The target is a DUF4160 domain-containing protein from Alphaproteobacteria.

Target sequence: MMTTVTQIGKIKISVYADDHNPPHFHVASPEAVAIVRIRDVVVIGGDEAHAHVKVAIEWAKRHRERIALVWIEMNG

Starting nanobody, numbered sequentially along the chain: QVQLQESGGGLVQAGGSLRLSCAASGSTFSDYAYGWYRQAPGKQRELLASIYTDGSTNYADSVKDRFTISRDNAKNTVYLQINSLKPEDTAVYYCNSVLGILLDEDFFYWGQGTQVTVSS

This is the structural model for those sequences.
């Protein structure tokens, strides 16, 4: 089960059910994927250097609370 | 840490309204975003409405234009006004905050919730 929190062009920011600690979100585009810890918006897996991931990180820094509330919905 | 207590539920006829309350105990109420959720028997919990620290809000499409989230920082309370209620809105309603994720990722508690039952 997955919920898309937002989409920036082809870049999806999503939260999965059955998500283990630390709470994290997923970035996916046709060119790149990453896993990012919600608490501090730090990439913990995937292609941190890719431009699509950097765009997602900047959005997530401004909307951390929104991602967190969706994570609580799916995993709390 | 912060304790949340839901209230204001009850039995209402379809088309009716209720105001749900989420009272927070603790000194950090205004520092965090809050969400209202609901869970019907056999269904997954769903996020209905969010209020962020800057006062902005977000709503699930299923309740947009019928539900309104608000907060009163002086009373440490988050509200959910639920209007034009339908039988499918029958559920236990819960509030929660981002506090557990932002400060202690292993610390998630749900209160007892408040039951909303909508009859035809």
């Amino acid at each position: 089960m997955m919920t898309t929190v937002t989409q920036i062009g082809k870049i999806k920011i999503s939260v999965y059910a059955d998500d283990h600690n630390p709470p994290h979100f997923h970035v996916a585009s046709p060119e790149a994927v990453a896993i990012v810890r919600i608490r501090d918006v730090v990439v913990i897996g995937g292609d941190e250097a890719h431009a699509h991931v950097k765009v997602a990180i900047e959005w997530a820094k401004r909307h951390r609370e929104r991602i967190a509330l969706v994570w609580i919905e799916m995993n709390g | 840490q912060v304790q949340l207590q839901e209230s204001g539920g009850g039995l209402v006829q379809a088309g009716g309204s209720l105001r749900l309350s989420c009272a927070a105990s603790g000194s950090t109420f205004s520092d965090y975003a809050y969400g209202w959720y609901r869970q019907a028997p056999g269904k997954q919990r769903e996020l209905l409405a969010s209020i962020y620290t800057d006062g902005s809000t977000n709503y699930a499409d299923s309740v947009k234009d019928r539900f309104t989230i608000s907060r009163d920082n002086a009373k440490n309370t988050v509200y959910l006004q639920i209007n034009s209620l339908k039988p499918e809105d029958t559920a236990v309603y819960y509030c929660n905050s981002v506090l557990g994720i932002l400060l202690d990722e292993d610390f998630f508690y749900w209160g007892q919730g408040t039951q909303v039952t909508v009859s035809s």

All structures and binding changes here are computed predictions, not measurements.

Problem: Trial 1 makes Tyr52Pro + Asp106Glu in the starting nanobody, our initial baseline. Tyr52 in CDR2 rests against target Glu65 and Arg66, and Asp106 in CDR3 hydrogen-bonds to target Asn21. Does predicted binding drop?

Solution: Yes, it drops, and the baseline stays. The model cannot place the variant reliably. Proline removes a broad aromatic surface and glutamate lengthens a hydrogen-bonding side chain, so either could be responsible.

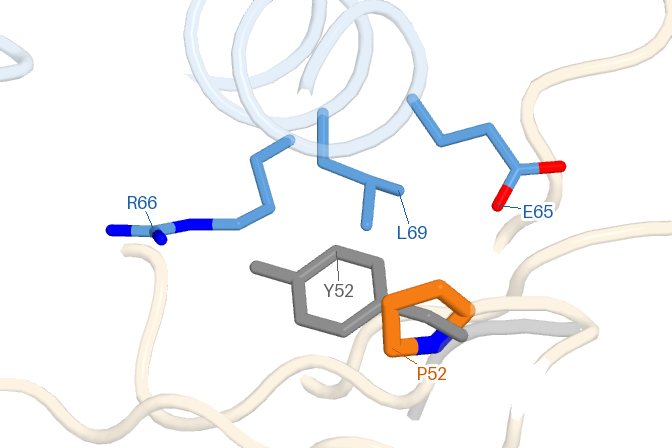
Tyr52Pro beside target Glu65, Arg66 and Leu69, with the old side chain gray, the new one orange and target residues blue. These views use one predicted model apiece and draw its polar contacts as dashes; some don't hold up in repeat predictions, and the text doesn't count them.

Problem: Trial 2 is Gly35Met + Ile101Leu. Gly35 in CDR1 grazes target Leu69, while Ile101 in CDR3 nestles among target Pro23, Ile38, Ala68, Trp71 and Ile72. Is the variant predicted to bind more or less avidly?

Solution: Far less avidly, it seems, with no dependable docking. Methionine may crowd a space that glycine leaves open, or leucine's different branching may fit the hydrophobic patch poorly.

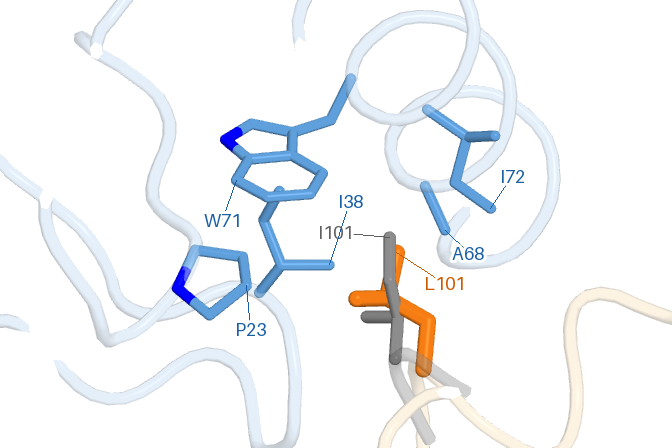
Ile101Leu with target Pro23, Ile38, Ala68, Trp71 and Ile72.

Problem: In CDR2, Ser50 brushes target Leu69 and Tyr52 lies against target Glu65 and Arg66. What's the verdict on trial 3, Ser50Phe + Tyr52Arg?

Solution: Strongly unfavourable, with much weaker predicted binding and an uncertain placement. Phenylalanine may be too bulky here. Arginine could pair with target Glu65, but it also brings positive charge toward target Arg66.

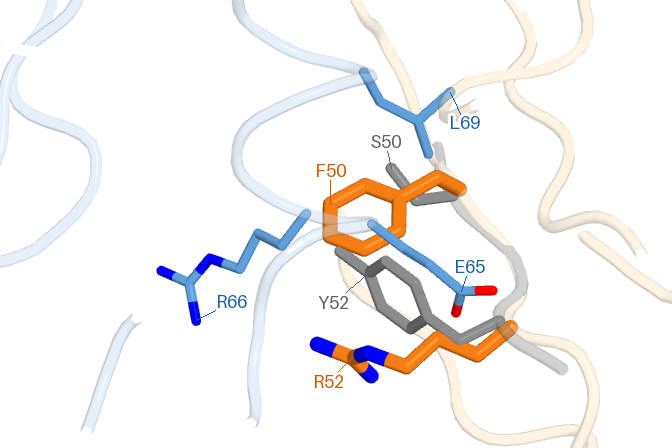
Ser50Phe + Tyr52Arg near target Glu65, Arg66 and Leu69.

Problem: For trial 4, imagine the baseline with Thr53Lys + Leu102Glu. Thr53 in CDR2 hydrogen-bonds to target Glu65 through backbone and side chain, and Leu102 in CDR3 leans on target Arg64. How would predicted affinity compare?

Solution: It is roughly unchanged, so the baseline stays. Lys53 keeps the backbone bond but loses the side-chain one, and sits near the like charge of target Arg64. Glu102 forms a salt bridge with that arginine, so gains and losses may cancel.

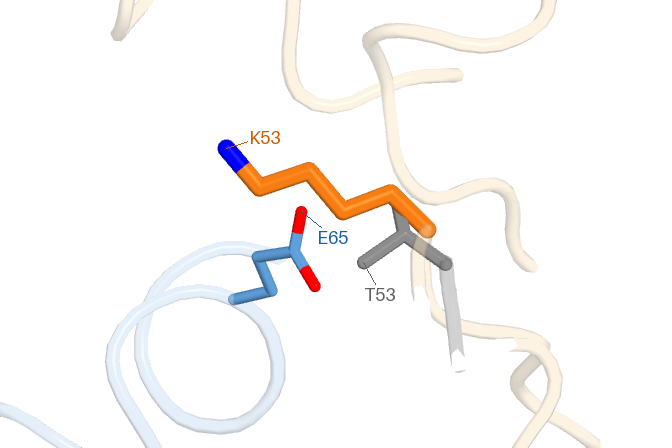
Thr53Lys beside target Glu65.

Problem: Judge trial 5, Ser50Val + Tyr52Trp. The CDR2 serine only skims target Leu69, and the tyrosine contacts target Glu65 and Arg66. Does predicted binding drop?

Solution: Yes, steeply, and no reliable complex emerges. Both replacements add bulk against the target helix, which may leave little room, although this pairing cannot separate their effects.

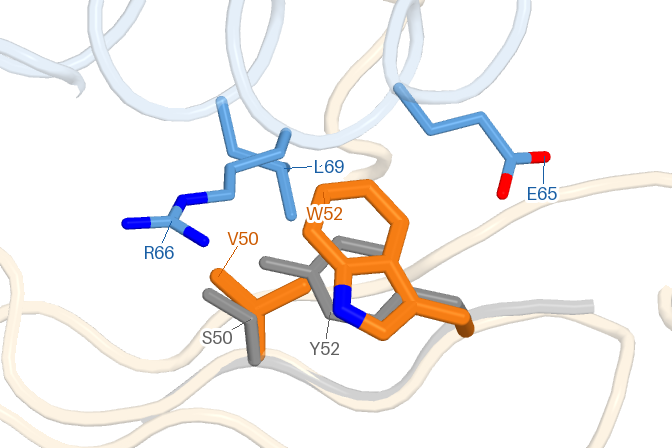
Ser50Val + Tyr52Trp near target Glu65, Arg66 and Leu69.

Problem: Trial 6 changes only CDR3's Asp106, the hydrogen-bond partner of target Asn21. After Asp106Lys, is the nanobody predicted to bind more or less avidly?

Solution: Much less avidly, and its position on the target becomes unclear. This mutation alone accounts for the loss. Lysine is longer, oppositely charged and unable to accept a side-chain hydrogen bond, suggesting that a short acidic residue suits this spot.

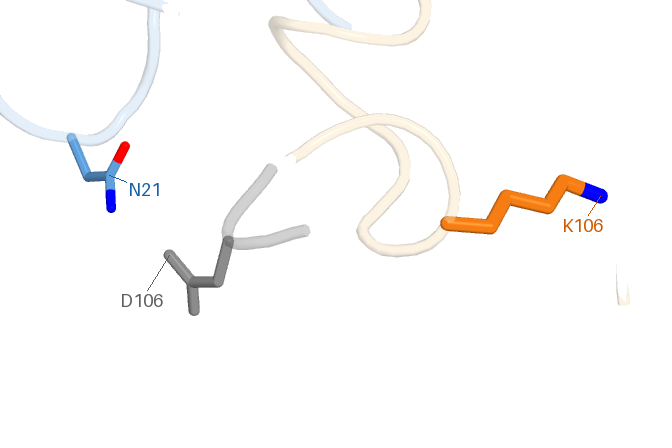
Asp106Lys near target Asn21.

Problem: Neither Asn58 in CDR2 nor Gly100 in CDR3 keeps a steady contact with the target. What's the verdict on trial 7, Asn58Trp + Gly100Ser?

Solution: Favourable: predicted binding improves, and both mutations enter the baseline. Trp58 lies against target Arg66, while Ser100 touches target Glu65 and hydrogen-bonds through its backbone to target Arg64. Framework Arg45 gains a hydrogen bond to the backbone of target Glu73. CDR3 appears to shift, as Ile101 leaves target Ile38 and Leu102 leaves target Arg64. Aromatic rings pair well with arginine, and serine may steady the loop, but the credit cannot be divided.

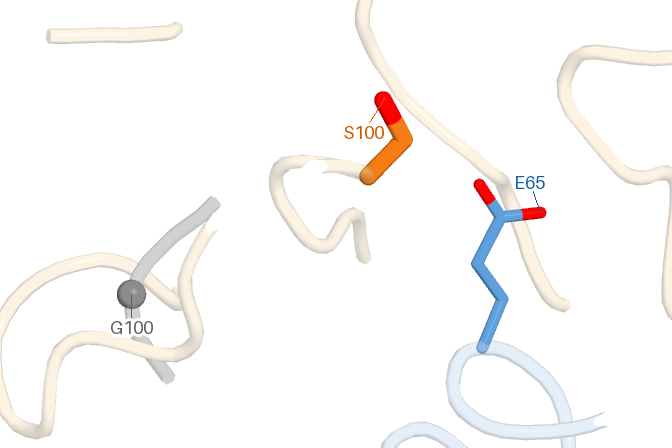
Gly100Ser beside target Glu65.

Problem: Suppose trial 8 differs from the new baseline only by Ala33Asn + Tyr52Asp. Ala33 in CDR1 touches target Glu65, and Tyr52 spans target Glu65 and Arg66. How would predicted affinity compare?

Solution: It is far lower, with no trustworthy binding arrangement. Aspartate removes the ring and puts negative charge near target Glu65, while asparagine may overfill alanine's space.

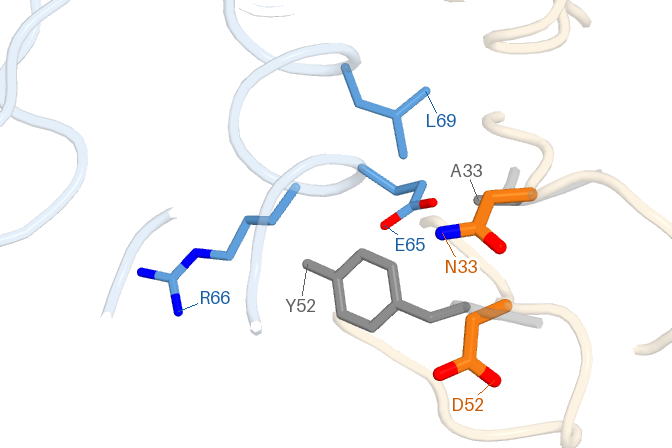
Ala33Asn + Tyr52Asp with target Glu65, Arg66 and Leu69.

Problem: Judge trial 9, Tyr34Leu + Asn96Tyr. Tyr34 in CDR1 has only a glancing contact with target Leu69, and Asn96 in CDR3 sits against target Ile72. Does predicted binding drop?

Solution: Yes, sharply, and the model settles on no clear complex. A tyrosine at 96 may collide with target Ile72, and replacing Tyr34 could disturb the nanobody's own packing.

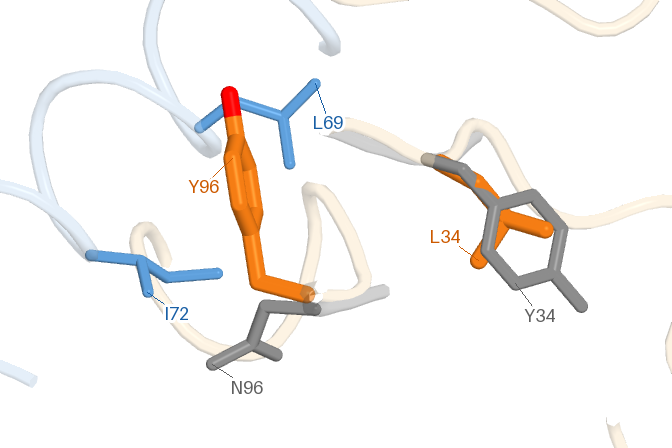
Tyr34Leu + Asn96Tyr near target Leu69 and Ile72.

Problem: Trial 10 is Ser50Phe + Leu103Pro. Ser50 lightly touches target Leu69, and Leu103 in CDR3 now contacts target Ile38. Is the variant expected to bind more or less avidly?

Solution: Far less avidly, with its docking left unresolved. Phe50 has now appeared in two heavy predicted losses, consistent with crowding, but proline could also bend CDR3 out of shape.

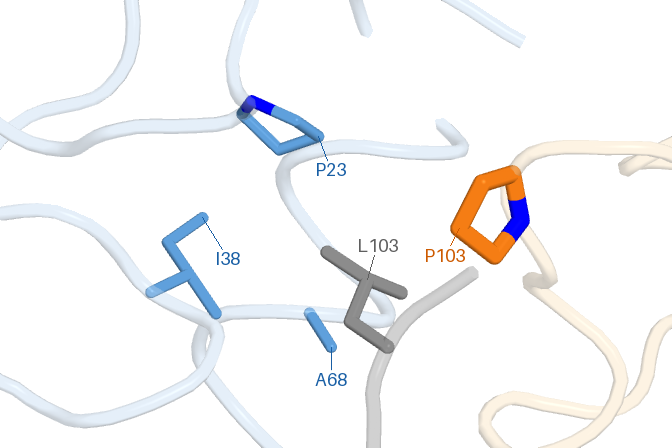
Leu103Pro near target Pro23, Ile38 and Ala68.

Problem: Tyr52 meets target Glu65 and Arg66, while Phe108 in CDR3 covers target Trp71, Ile72 and Gly76. What's the verdict on trial 11, Tyr52Trp + Phe108Tyr?

Solution: Very unfavourable, with much weaker predicted binding and no convincing placement. Both positions stay aromatic, yet the larger ring at 52 may not fit, and the added hydroxyl at 108 may suit its nonpolar surroundings poorly.

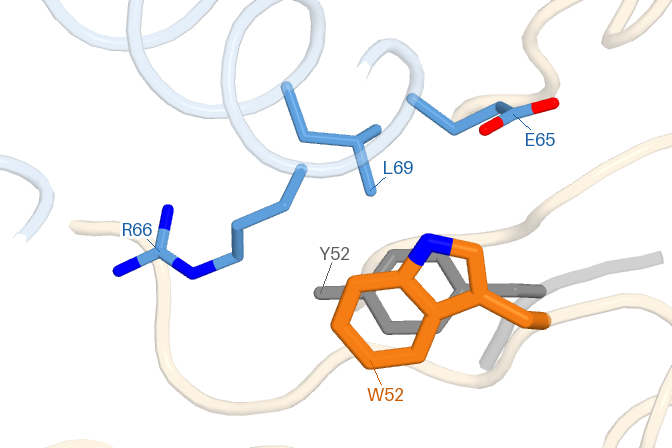
Tyr52Trp with target Glu65, Arg66 and Leu69.

Problem: Picture the baseline with Ser97Trp + Ile101Tyr for trial 12. In CDR3, Ser97 just reaches target Ile72, and Ile101 now merely grazes target Arg64. How would predicted affinity compare?

Solution: It is much lower, and the variant cannot be docked with confidence. Two large rings may distort the loop or obstruct the target helix. A light contact does not necessarily mean spare room.

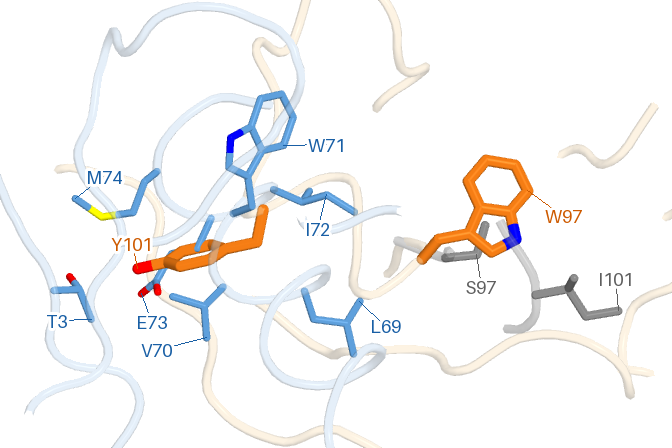
Ser97Trp + Ile101Tyr with target residues including Leu69, Trp71, Ile72 and Glu73.

Problem: Judge trial 13, Glu105Val + Phe108Ser, both in CDR3. Glu105 has no lasting target contact, whereas Phe108 rests on target Trp71, Ile72 and Gly76. Does predicted binding drop?

Solution: No, it climbs, and both mutations join the baseline. Val105 settles against target Trp71 and Ile72, while Ser108 only brushes the latter. Leu103 gains contact with target Arg64 and Glu65. Framework Trp110 hydrogen-bonds to the backbone of target Gly76, as Arg45 loses its bonds to the backbone of target Glu73 and Gly76. Valine seems to take over the hydrophobic patch, perhaps using room freed by serine, though neither mutation is tested alone.

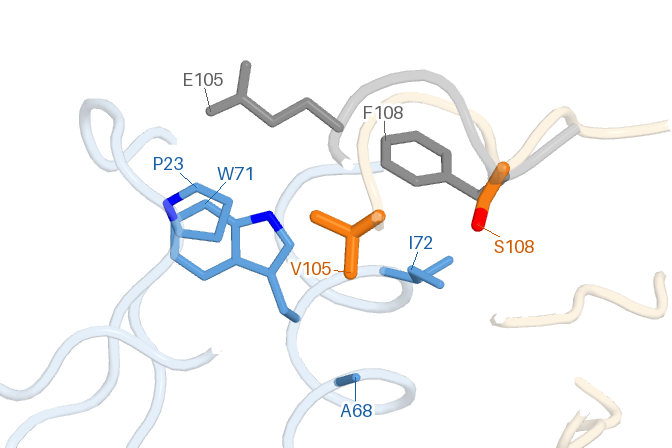
Glu105Val + Phe108Ser with target Pro23, Ala68, Trp71 and Ile72.

Problem: Trial 14 is Ser50Thr + Tyr52Arg. Ser50 still skims target Leu69, and Tyr52 still contacts target Glu65 and Arg66. Is the variant predicted to bind more or less avidly?

Solution: Far less avidly, again without a reliable complex. Threonine is a much milder change than the phenylalanine of trial 3, so suspicion falls on the shared Arg52, although position 50 may also resist enlargement.

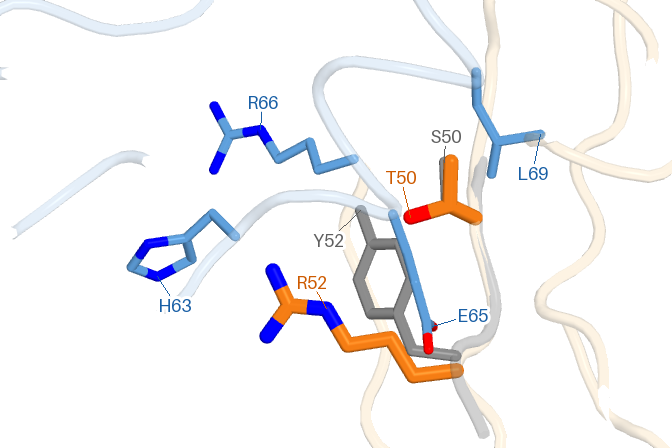
Ser50Thr + Tyr52Arg near target His63, Glu65, Arg66 and Leu69.

Problem: Thr53 hydrogen-bonds to target Glu65 by backbone and side chain, and Ile101 sits at the fringe of target Arg64. What's the verdict on trial 15, Thr53His + Ile101Asp?

Solution: Neutral. Predicted binding is about the same, and neither mutation is kept. His53 preserves both kinds of hydrogen bond, Asp101 stays marginal, and framework Leu47 loses contact with target Val70. Histidine apparently does threonine's job, while position 101 now seems peripheral enough to accept a charge.

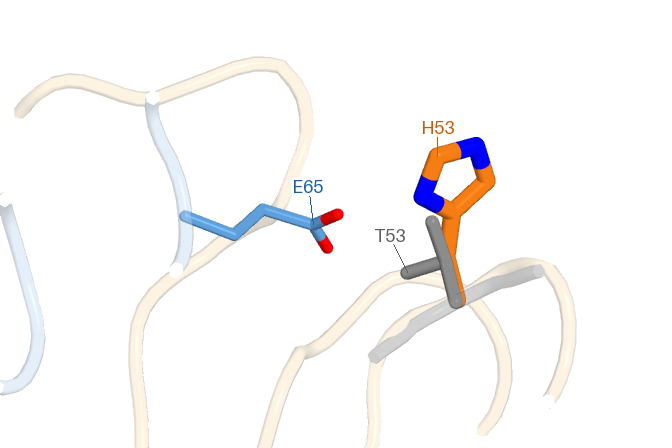
Thr53His beside target Glu65.

Problem: In trial 16, imagine changing only Leu99, a CDR3 residue with no consistent target contact. How would the predicted affinity of Leu99Asn compare with the baseline's?

Solution: It is higher, and this variant becomes the baseline. Asn99 makes no steady contact either. Asp106 gains contact with target Pro23, while Ser100 loses a hydrogen bond to target Glu65 and Leu103 draws away from that glutamate. These contacts do not clearly explain the gain; a polar residue may favour a better loop shape.

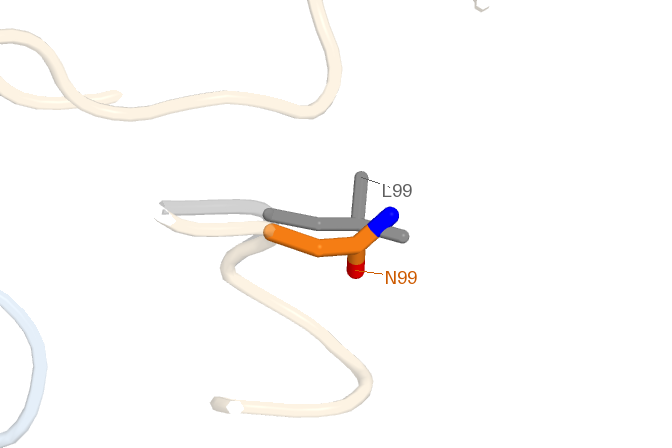
Leu99Asn, with no target residue close enough to be drawn.

Problem: Judge trial 17, Tyr52Trp by itself, which replaces the CDR2 ring lying against target Glu65 and Arg66. Does predicted binding drop?

Solution: Yes, heavily. Trp52 keeps those contacts and adds target His63, but neighbouring Thr53 loses its backbone hydrogen bond and packing with target Glu65, and Asp106 leaves target Pro23. The larger ring probably displaces CDR2, which may also have contributed in trials 5 and 11.

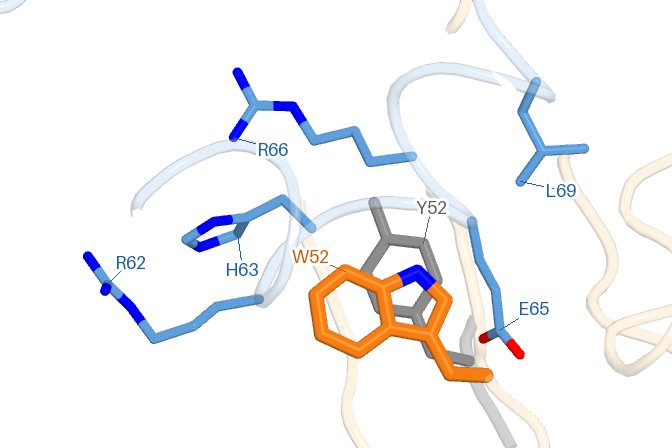
Tyr52Trp with target Arg62, His63, Glu65, Arg66 and Leu69.

Problem: Trial 18 is Ala33Gly + Leu102Gly. Ala33 in CDR1 touches target Glu65, and Leu102 in CDR3 grazes target Arg39. Is the variant predicted to bind more or less avidly?

Solution: Less avidly, so the baseline stays. Gly33 forms a backbone hydrogen bond to target Glu65, which Val98 now also touches. Gly102 lightly contacts target Arg39 and Arg64, and Asp106 loses target Pro23. Lost side-chain packing and more flexible loops may outweigh the new bond.

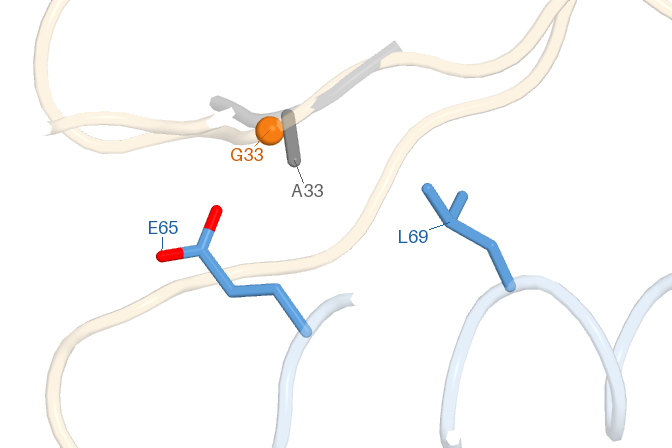
Ala33Gly with target Glu65 and Leu69.

The best design comes from trial 16 and carries Asn58Trp + Leu99Asn + Gly100Ser + Glu105Val + Phe108Ser. It is predicted to bind far better than the starting nanobody, with a confidently modelled interface.

Final sequence: QVQLQESGGGLVQAGGSLRLSCAASGSTFSDYAYGWYRQAPGKQRELLASIYTDGSTWYADSVKDRFTISRDNAKNTVYLQINSLKPEDTAVYYCNSVNSILLDVDFSYWGQGTQVTVSS

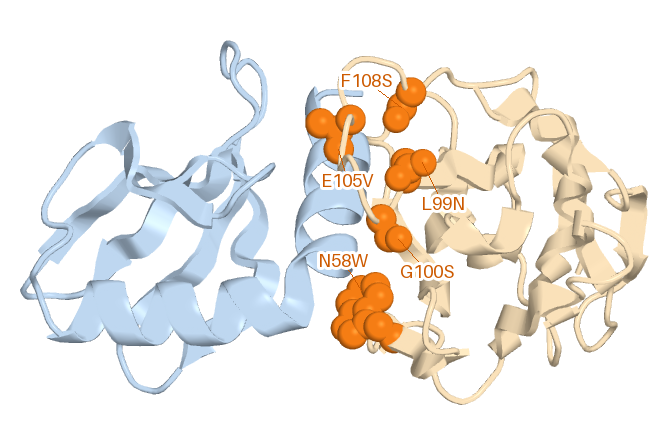
The final complex, with the target pale blue, the nanobody pale orange and side chains that differ from the start shown as orange spheres.

The predictions favour a binder that follows the target helix from Arg64 to Glu73. At the helix's charged end, target Glu65 takes hydrogen bonds from binder position 53, where threonine or histidine serves, and touches the small Ala33 and Ser100. Target Arg66 is met by the aromatic Tyr52 and Trp58. Tyr52 is best left alone: every variant replacing it loses predicted binding, although only tryptophan is tested singly.

Further along, the predictions favour compact hydrophobic side chains, with binder Val98 against target Ala68 and Leu69, and binder Val105 against target Pro23, Ala68, Trp71 and Ile72. The framework contributes too: Tyr37 hydrogen-bonds to the backbone of target Leu69, Leu47 covers target Leu69, Val70 and Glu73, and Trp110 holds target Ile72 and Gly76. In CDR3, the favoured combination has polar Asn99, aspartate at 106, and small Ser108 alongside Val105.

The clearest mutations to avoid are Tyr52Trp and Asp106Lys. Added bulk at binder positions 33, 35, 50, 96 and 97, proline at 103 and glycines at 33 and 102 also accompany weaker predicted binding, though only in paired mutations. Every predicted gain includes a change at a position that had no steady target contact.